The starting design is a helical minibinder of 75 residues, set against a putative restriction endonuclease domain-containing protein from Cytophagia.

Target sequence: MTALPKKYYTPEEYLELEEKAAYKSEYFNGQIYPMGDFEGDTPEAMAGAKPAHNAIRENLSIEIGSFLRKKSCRSFSSDQRVFIPSNGLYTYPDLVVVCGKPEFSDVQTNSLTNPVLIVEVLSQSTANYDRGEKFELFRDIPTFREYLLIDSRRVWAELWRKSNEGIWSLVFEGKSPESLLFLETIGMELLLSDLYVNTEDLPETVFEIR

Starting binder sequence: SRRAVDMELLLALTELFEGKPYFAAKTFNRAVRLAADDAEALEDVRETFEENRERIEPENAEIVEYRIERAARRH

Folding the sequences together gives this model.
Amino acid sequence: MTALPKKYYTPEEYLELEEKAAYKSEYFNGQIYPMGDFEGDTPEAMAGAKPAHNAIRENLSIEIGSFLRKKSCRSFSSDQRVFIPSNGLYTYPDLVVVCGKPEFSDVQTNSLTNPVLIVEVLSQSTANYDRGEKFELFRDIPTFREYLLIDSRRVWAELWRKSNEGIWSLVFEGKSPESLLFLETIGMELLLSDLYVNTEDLPETVFEIR
Amino acid sequence: SRRAVDMELLLALTELFEGKPYFAAKTFNRAVRLAADDAEALEDVRETFEENRERIEPENAEIVEYRIERAARRH
Repeated sequence: MTALPKKYYTPEEYLELEEKAAYKSEYFNGQIYPMGDFEGDTPEAMAGAKPAHNAIRENLSIEIGSFLRKKSCRSFSSDQRVFIPSNGLYTYPDLVVVCGKPEFSDVQTNSLTNPVLIVEVLSQSTANYDRGEKFELFRDIPTFREYLLIDSRRVWAELWRKSNEGIWSLVFEGKSPESLLFLETIGMELLLSDLYVNTEDLPETVFEIR
Repeated sequence: SRRAVDMELLLALTELFEGKPYFAAKTFNRAVRLAADDAEALEDVRETFEENRERIEPENAEIVEYRIERAARRH
């Protein structure tokens, strides 16, 4: 059993600090982790996402949000905090979808607990985390059935789906703009090029190493 | 404080042991910031990081290394 040798933040302390913070942070195992930490040298520089990442998130909101209009599912953007009670993670996915009534964990109803679909837009610094550690933590969400990963540096997407038996499988992998994926949770067909509209000339700024 | 740096380094090692390299890299970044004005503390951060960098994603390890070197140039 591993002991933490420093101050533990309670979830309540994290939430109070997060409410006042100029940038988003994840919370796990008593510790607070700024989300943009690898994107710049100061908290202010780390607060924003890169242009290509932002553009793809905008395209996701347009495609998925428009499709879900007036349906029983709805999407929430990257400012919607998600909480996983079973492992204690607080995080902000790039887009989440809830079908039926959204459920929230805290007194102020700020942390969503019941997404069926999570979408992450991968950057150089987050790709392995989103594929590995983060996905493992997300799997503890009882309602979670589909995980869509969209690369921000190239045209690439992968879709994972949970079977009725609880087994997660890679059900789609596409490398071209013509690739067509199907989001079973919401009954939506999604053309990969629609996610990359207006991204061809945007830099993905990588932190320079000397 | 020197104690705070030591605690961050212990946390980073714990995170690596638990298979959380992304969180560990962030903890190293915090250790560098805390050690920025203390050359001995910063050297401890460098040593611990270098002994363990192969367990961290290469892209994130390069950023931690850059921040250590930048902080070191102030001394």

The binder's second helix lies across the target's aromatic residues F28, Y33, F38 and Y129, meeting them with Y22, F23, A25 and K26. Its first helix sits by the target's N-terminal stretch, while its fourth reaches target S125, F38 and the acidic D37 and D41. However plausible, all structures and binding effects here are predictions, not measurements. Each trial alters the best design so far, and only substitutions that improve on it are kept.

## Trial 1: positions 14 and 63

The substitutions are T to Y at position 14, which touches target T2, and I to M at position 63, which rests against target F38 and F207. Is predicted binding stronger or weaker?

Weaker. The variant cannot be placed reliably on the target, so there are no contacts to explain the result.

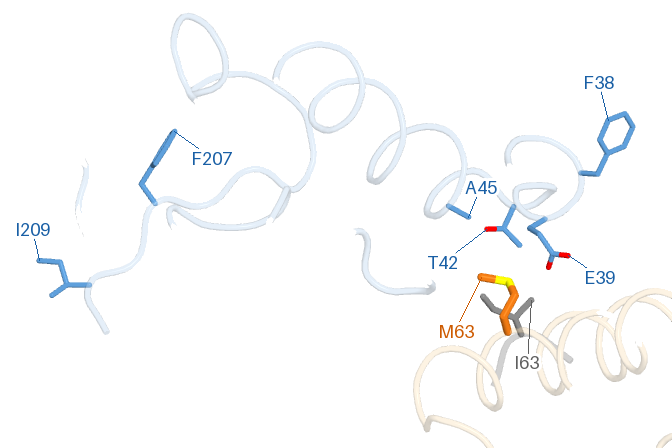
I to M at position 63, with the old side chain gray, the new one orange, and target residues including F38 and F207 blue. Throughout, dashed lines are the polar contacts of just the one model drawn; a bond that most other predictions lack is treated as absent in the text.

## Trial 2: positions 7 and 23

This trial changes M to I at position 7, beside target P5, and F to R at position 23, among target F28, Y33 and Y129. Where is the variant predicted to land relative to the starting design?

Below it. I7 still meets target P5, and R23 keeps its aromatic neighbours while adding a hydrogen bond to target Y129 and a salt bridge to E133. However, the binder shifts, and its Y22 leaves target F38 and T126. The new polar bonds may not repay the disturbed packing.

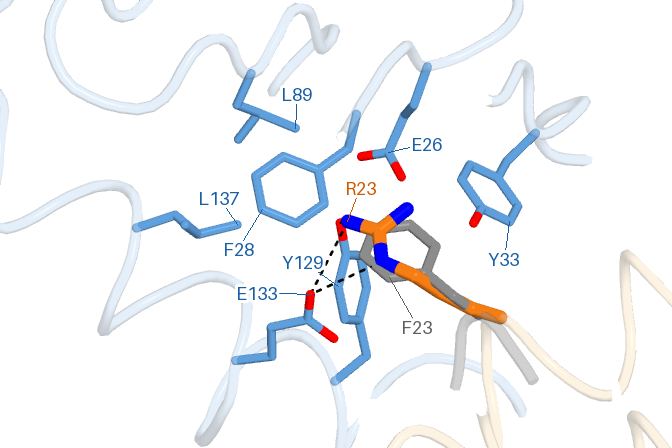
F to R at position 23, with target F28, Y33, Y129 and E133.

## Trial 3: positions 14 and 57

T to Y at position 14, next to target T2, now comes with E to L at position 57, which touches target N128 near the similarly charged E133. Is this predicted to be the better binder?

No, it is predicted to be worse. Y14 meets target L4 and L57 stays against N128, but binder R30 loses its hydrogen bond to the target's I32 backbone. Removing a likely charge repulsion is not enough in this pairing.

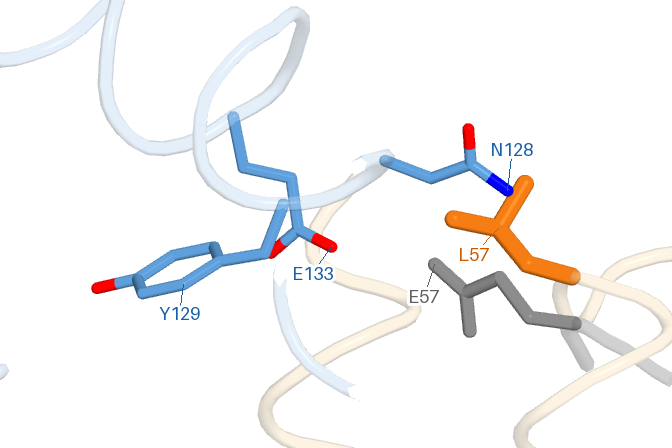
E to L at position 57, with target N128, Y129 and E133.

## Trial 4: positions 17 and 26

The binder takes F to Y at position 17, which has no lasting target contact, and K to Y at position 26. K26 lies along target Y33, D37 and F38 and hydrogen-bonds to the P34 backbone. Is modelled binding stronger or weaker?

Much weaker, and no dependable bound arrangement emerges. A rigid ring may fit poorly where the flexible lysine lay, though the two substitutions are not tested separately.

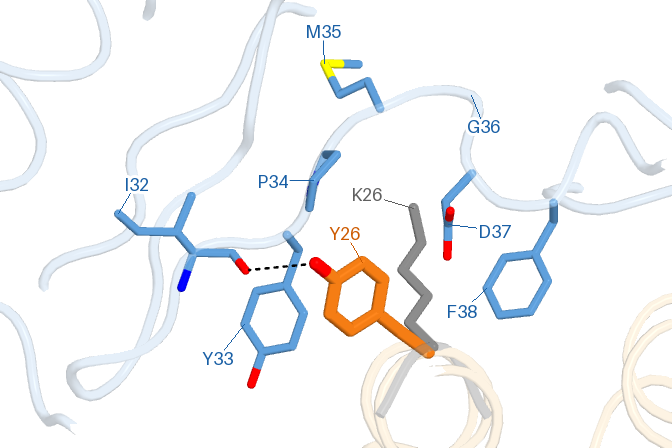
K to Y at position 26, with target Y33, P34, D37 and F38.

## Trial 5: positions 20 and 57

Next come K to Y at position 20, against target F28, and E to N at position 57, against target N128 and near E133. Where does the prediction put this variant relative to the start?

Above it, so both substitutions are kept. Y20 touches target F28 and L137, while N57 stays against N128. Broader hydrophobic contact and relief of charge repulsion could both contribute.

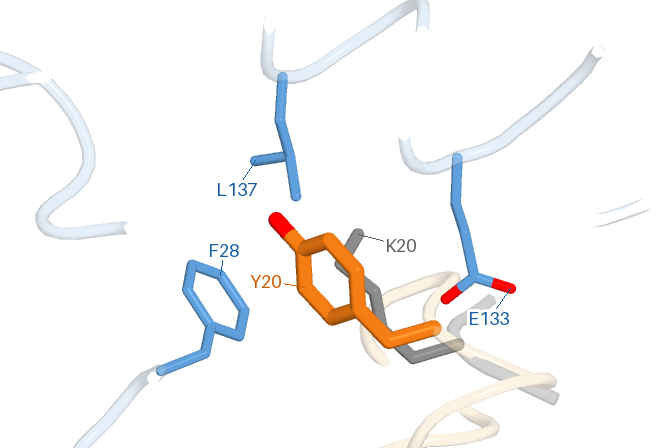
K to Y at position 20, with target F28, E133 and L137.

## Trial 6: positions 18 and 60

The substitutions are E to R at position 18, which grazes target N29, and N to D at position 60. N60 touches target F38 and S125 and hydrogen-bonds to the S125 backbone. Is the variant expected to bind better?

No, it is predicted to be far worse. R18 remains peripheral, D60 only brushes target S125, and binder Y22 and A25 lose target F38. Aspartate lacks asparagine's side-chain hydrogen-bond donor, which may unsettle this whole patch.

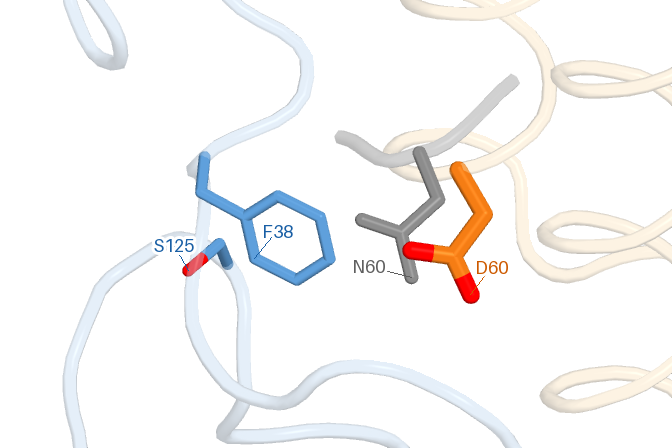
N to D at position 60, with target F38 and S125.

## Trial 7: positions 3 and 59

This trial pairs R to M at position 3, which touches target M1, with E to Y at position 59, which touches target Q124. Is computed binding stronger or weaker?

Stronger, and both substitutions carry forward. M3 makes no lasting contact, whereas Y59 spreads over target A45, Q124, S125 and F207. Binder N57 also gains a hydrogen bond to the target's Q124 backbone. The ring's wider reach is a plausible reason, although its effect is not isolated.

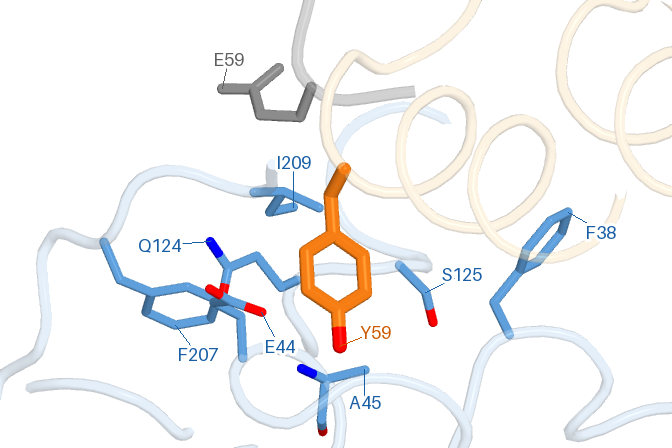
E to Y at position 59, with target A45, Q124, S125 and F207.

## Trial 8: positions 60 and 66

N to Q at position 60 lengthens the side chain at target F38 and S125. Y to F at position 66 alters a residue that touches target D41 and T42 and bonds to the D41 backbone. Where is this pair predicted to land against the best design so far?

Far below it. Q60 keeps target F38 but loses S125, and F66 only skims D41. Both hydrogen bonds to the target's backbone disappear, and either loss could matter.

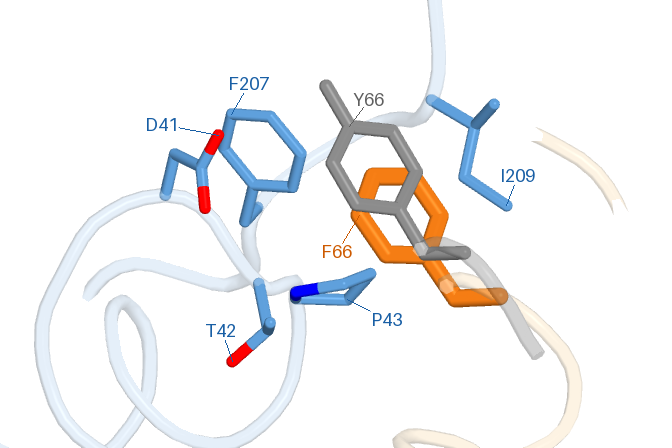
Y to F at position 66, with target D41, T42 and F207.

## Trial 9: positions 17 and 60

F to Q at position 17, which lacks a steady target partner, accompanies N to D at position 60, which meets target F38 and S125. Does the prediction make this the better binder?

No, a far worse one. Q17 finds no partner either, D60 loses the bond to target S125, and binder Y22 and A25 again leave target F38. The same damage with a different companion substitution points toward the aspartate.

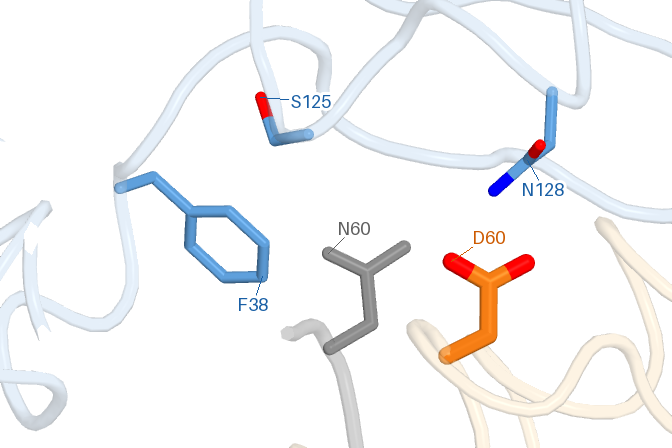
N to D at position 60, with target F38, S125 and N128.

## Trial 10: positions 29 and 60

The binder takes N to Y at position 29, in light contact with target D37 and F38, and N to Y at position 60, at target F38 and S125. Is predicted binding stronger or weaker?

Much weaker. Y29 hydrogen-bonds to target D41, and Y60 keeps the S125 bond while reaching target N128 and Y129. Yet the binder moves, and its first helix loses contacts with target P5, Q31 and Y33. The larger rings seem to gain local contacts at the expense of overall fit.

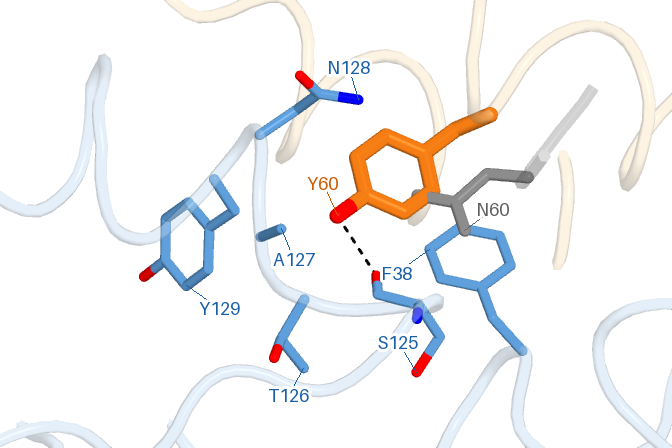
N to Y at position 60, with target F38, S125, N128 and Y129.

## Trial 11: positions 3 and 57

The substitutions are M to R at position 3, which has no lasting contact, and N to Y at position 57, which bonds to the target's Q124 backbone. Where does the modelled variant fall relative to the best design so far?

Above it, and both are kept. The restored R3 only grazes target L4, while Y57 lies against target N128, Y129 and E133 and hydrogen-bonds to E133. A ring with a hydroxyl plausibly suits this aromatic and acidic patch, though R3 may contribute too.

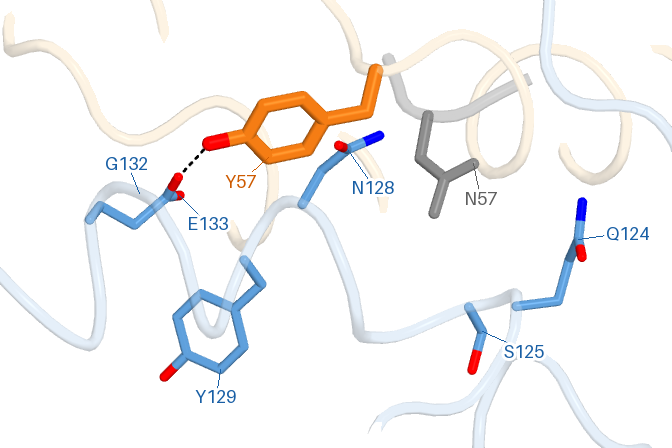
N to Y at position 57, with target N128, Y129 and E133.

## Trial 12: positions 20 and 27

Y to M at position 20, now against target F28 and E133, comes with T to M at position 27, which brushes target Y33. Is this predicted to bind better?

No, worse. M20 keeps those partners and adds target L137, and M27 meets target Q31 and Y33, but binder L11 loses Q31. Losing the ring or displacing L11 could be responsible; the contacts do not settle it.

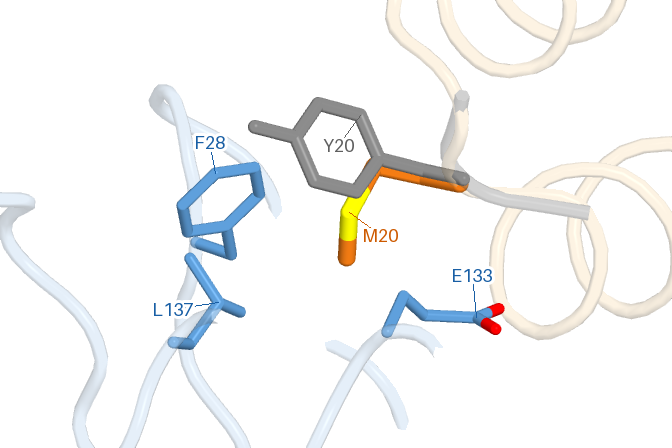
Y to M at position 20, with target F28, E133 and L137.

## Trial 13: positions 67 and 70

This trial changes R to P at positions 67 and 70. Both arginines form salt bridges with target D41, and R67 also pairs with target D37. Is computed binding stronger or weaker?

Much weaker. Neither proline holds a target contact, and the binder shifts. Proline removes the positive charge and tends to break helices, so both attraction and shape probably suffer.

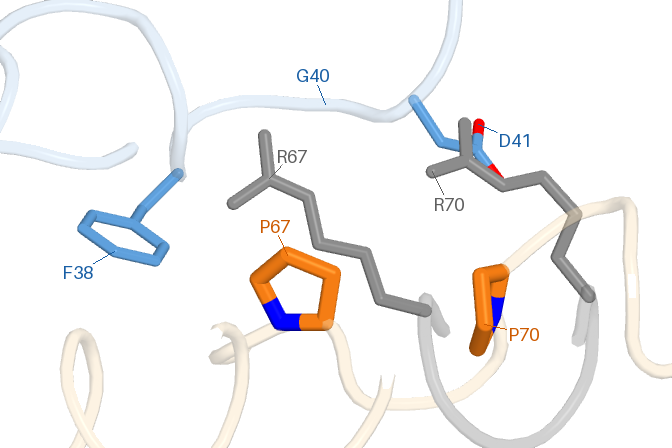
R to P at positions 67 and 70, with the old binder laid onto the new pose beside target F38, G40 and D41.

## Trial 14: positions 11 and 60

L to A at position 11, against target K6 and Q31, joins N to D at position 60, which touches target F38 and bonds to S125. Where is the variant predicted to stand against the best design so far?

Far below it. A11 scarcely reaches target K6, D60 scarcely reaches S125, and binder Y22, A25 and K26 all lose target F38. This echoes the earlier D60 variants, though the shorter side chain at position 11 may add to the cost.

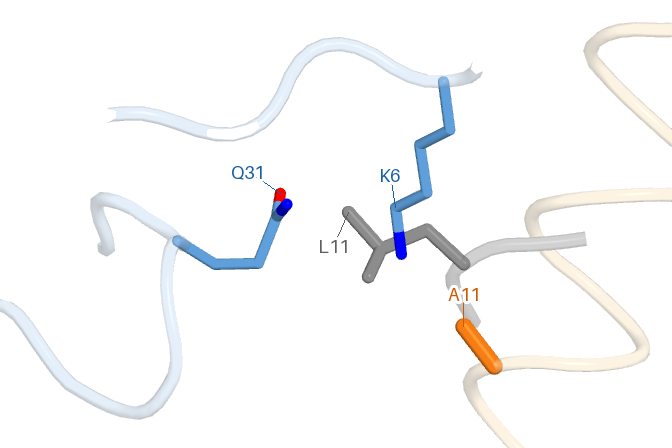
L to A at position 11, with target K6 and Q31.

## Trial 15: positions 57 and 60

The substitutions are Y to S at position 57, which covers target N128, Y129 and E133, and N to L at position 60, at target F38 and S125. Is the variant expected to be the better binder?

No, it is predicted to be worse. S57 retains only target N128, and L60 touches target F38 and S125 without the hydrogen bond. Leucine's preserved packing may explain why the drop is smaller than in the D60 variants.

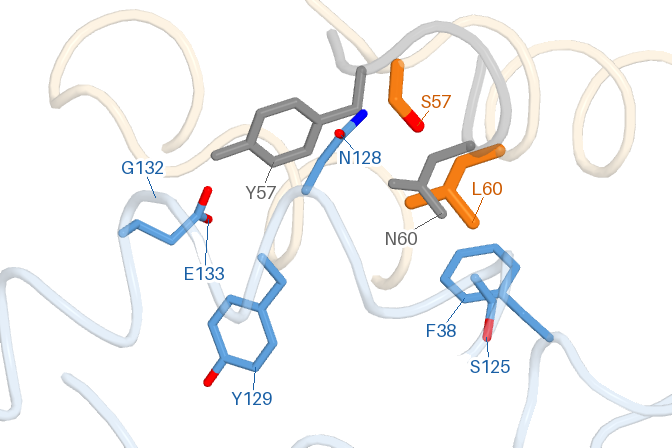
Y to S at position 57 and N to L at position 60, with target F38, S125, N128, Y129 and E133.

## Trial 16: positions 20 and 57

Y to K at position 20, against target F28 and E133, is paired with Y to D at position 57, against target N128, Y129 and E133. Is predicted binding stronger or weaker?

Much weaker. K20 touches target F28, E133 and L137, but D57 keeps only N128, and binder Y22, A25 and K26 lose target F38. Losing both rings and placing a negative charge near target E133 are likely contributors.

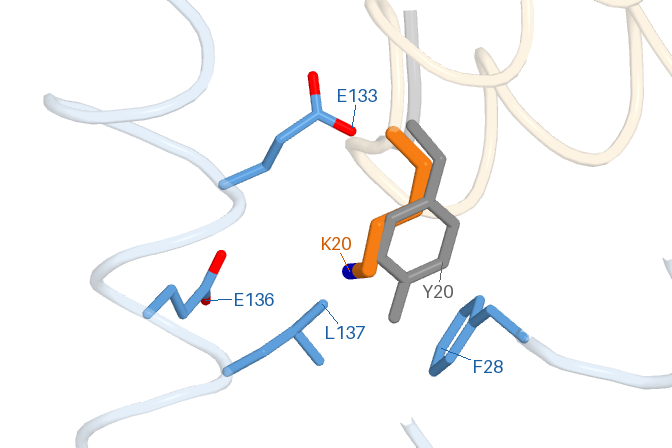
Y to K at position 20, with target F28, E133 and L137.

## What this target wants

The best design overall comes from trial 11: SRRAVDMELLLALTELFEGYPYFAAKTFNRAVRLAADDAEALEDVRETFEENRERIYPYNAEIVEYRIERAARRH

It differs from the start by K to Y at position 20 and E to Y at positions 57 and 59. It is predicted to bind far better, with a confidently modelled interface.

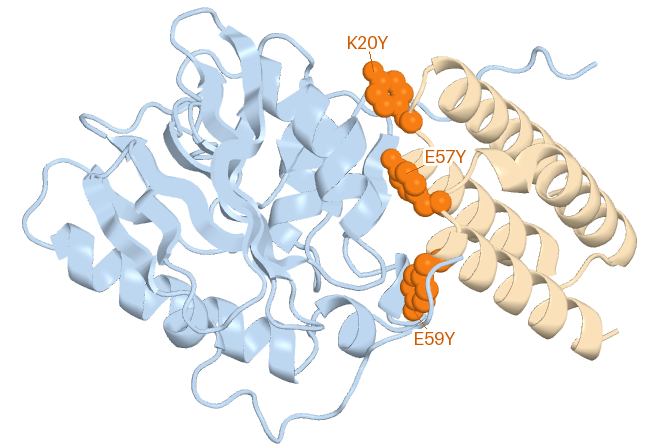
The final complex, with the target pale blue, the binder pale orange, and the side chains that differ from the start as orange spheres.

The predictions favor a binder whose Y22, F23, A25 and K26 stay seated on the target's aromatic surface, especially F38, where lost contacts recur in much weaker variants. Around that core they favor tyrosines: at position 20 against target F28, at 57 against target Y129 and E133, and at 59 against target Q124 and S125.

At position 60 they favor asparagine, which is compact, neutral and able to touch target F38 while bonding to the S125 backbone. Every variant with D, Q, Y or L there fares worse, although each carries a second substitution. They also favor keeping L11 against target K6 and Q31, and arginines at 67 and 70 facing the target's acidic D37 and D41 patch.

The predictions argue against acidic side chains at 57 or 60, prolines in the fourth helix, and bulky or charged replacements that gain local contacts while shifting the whole binder.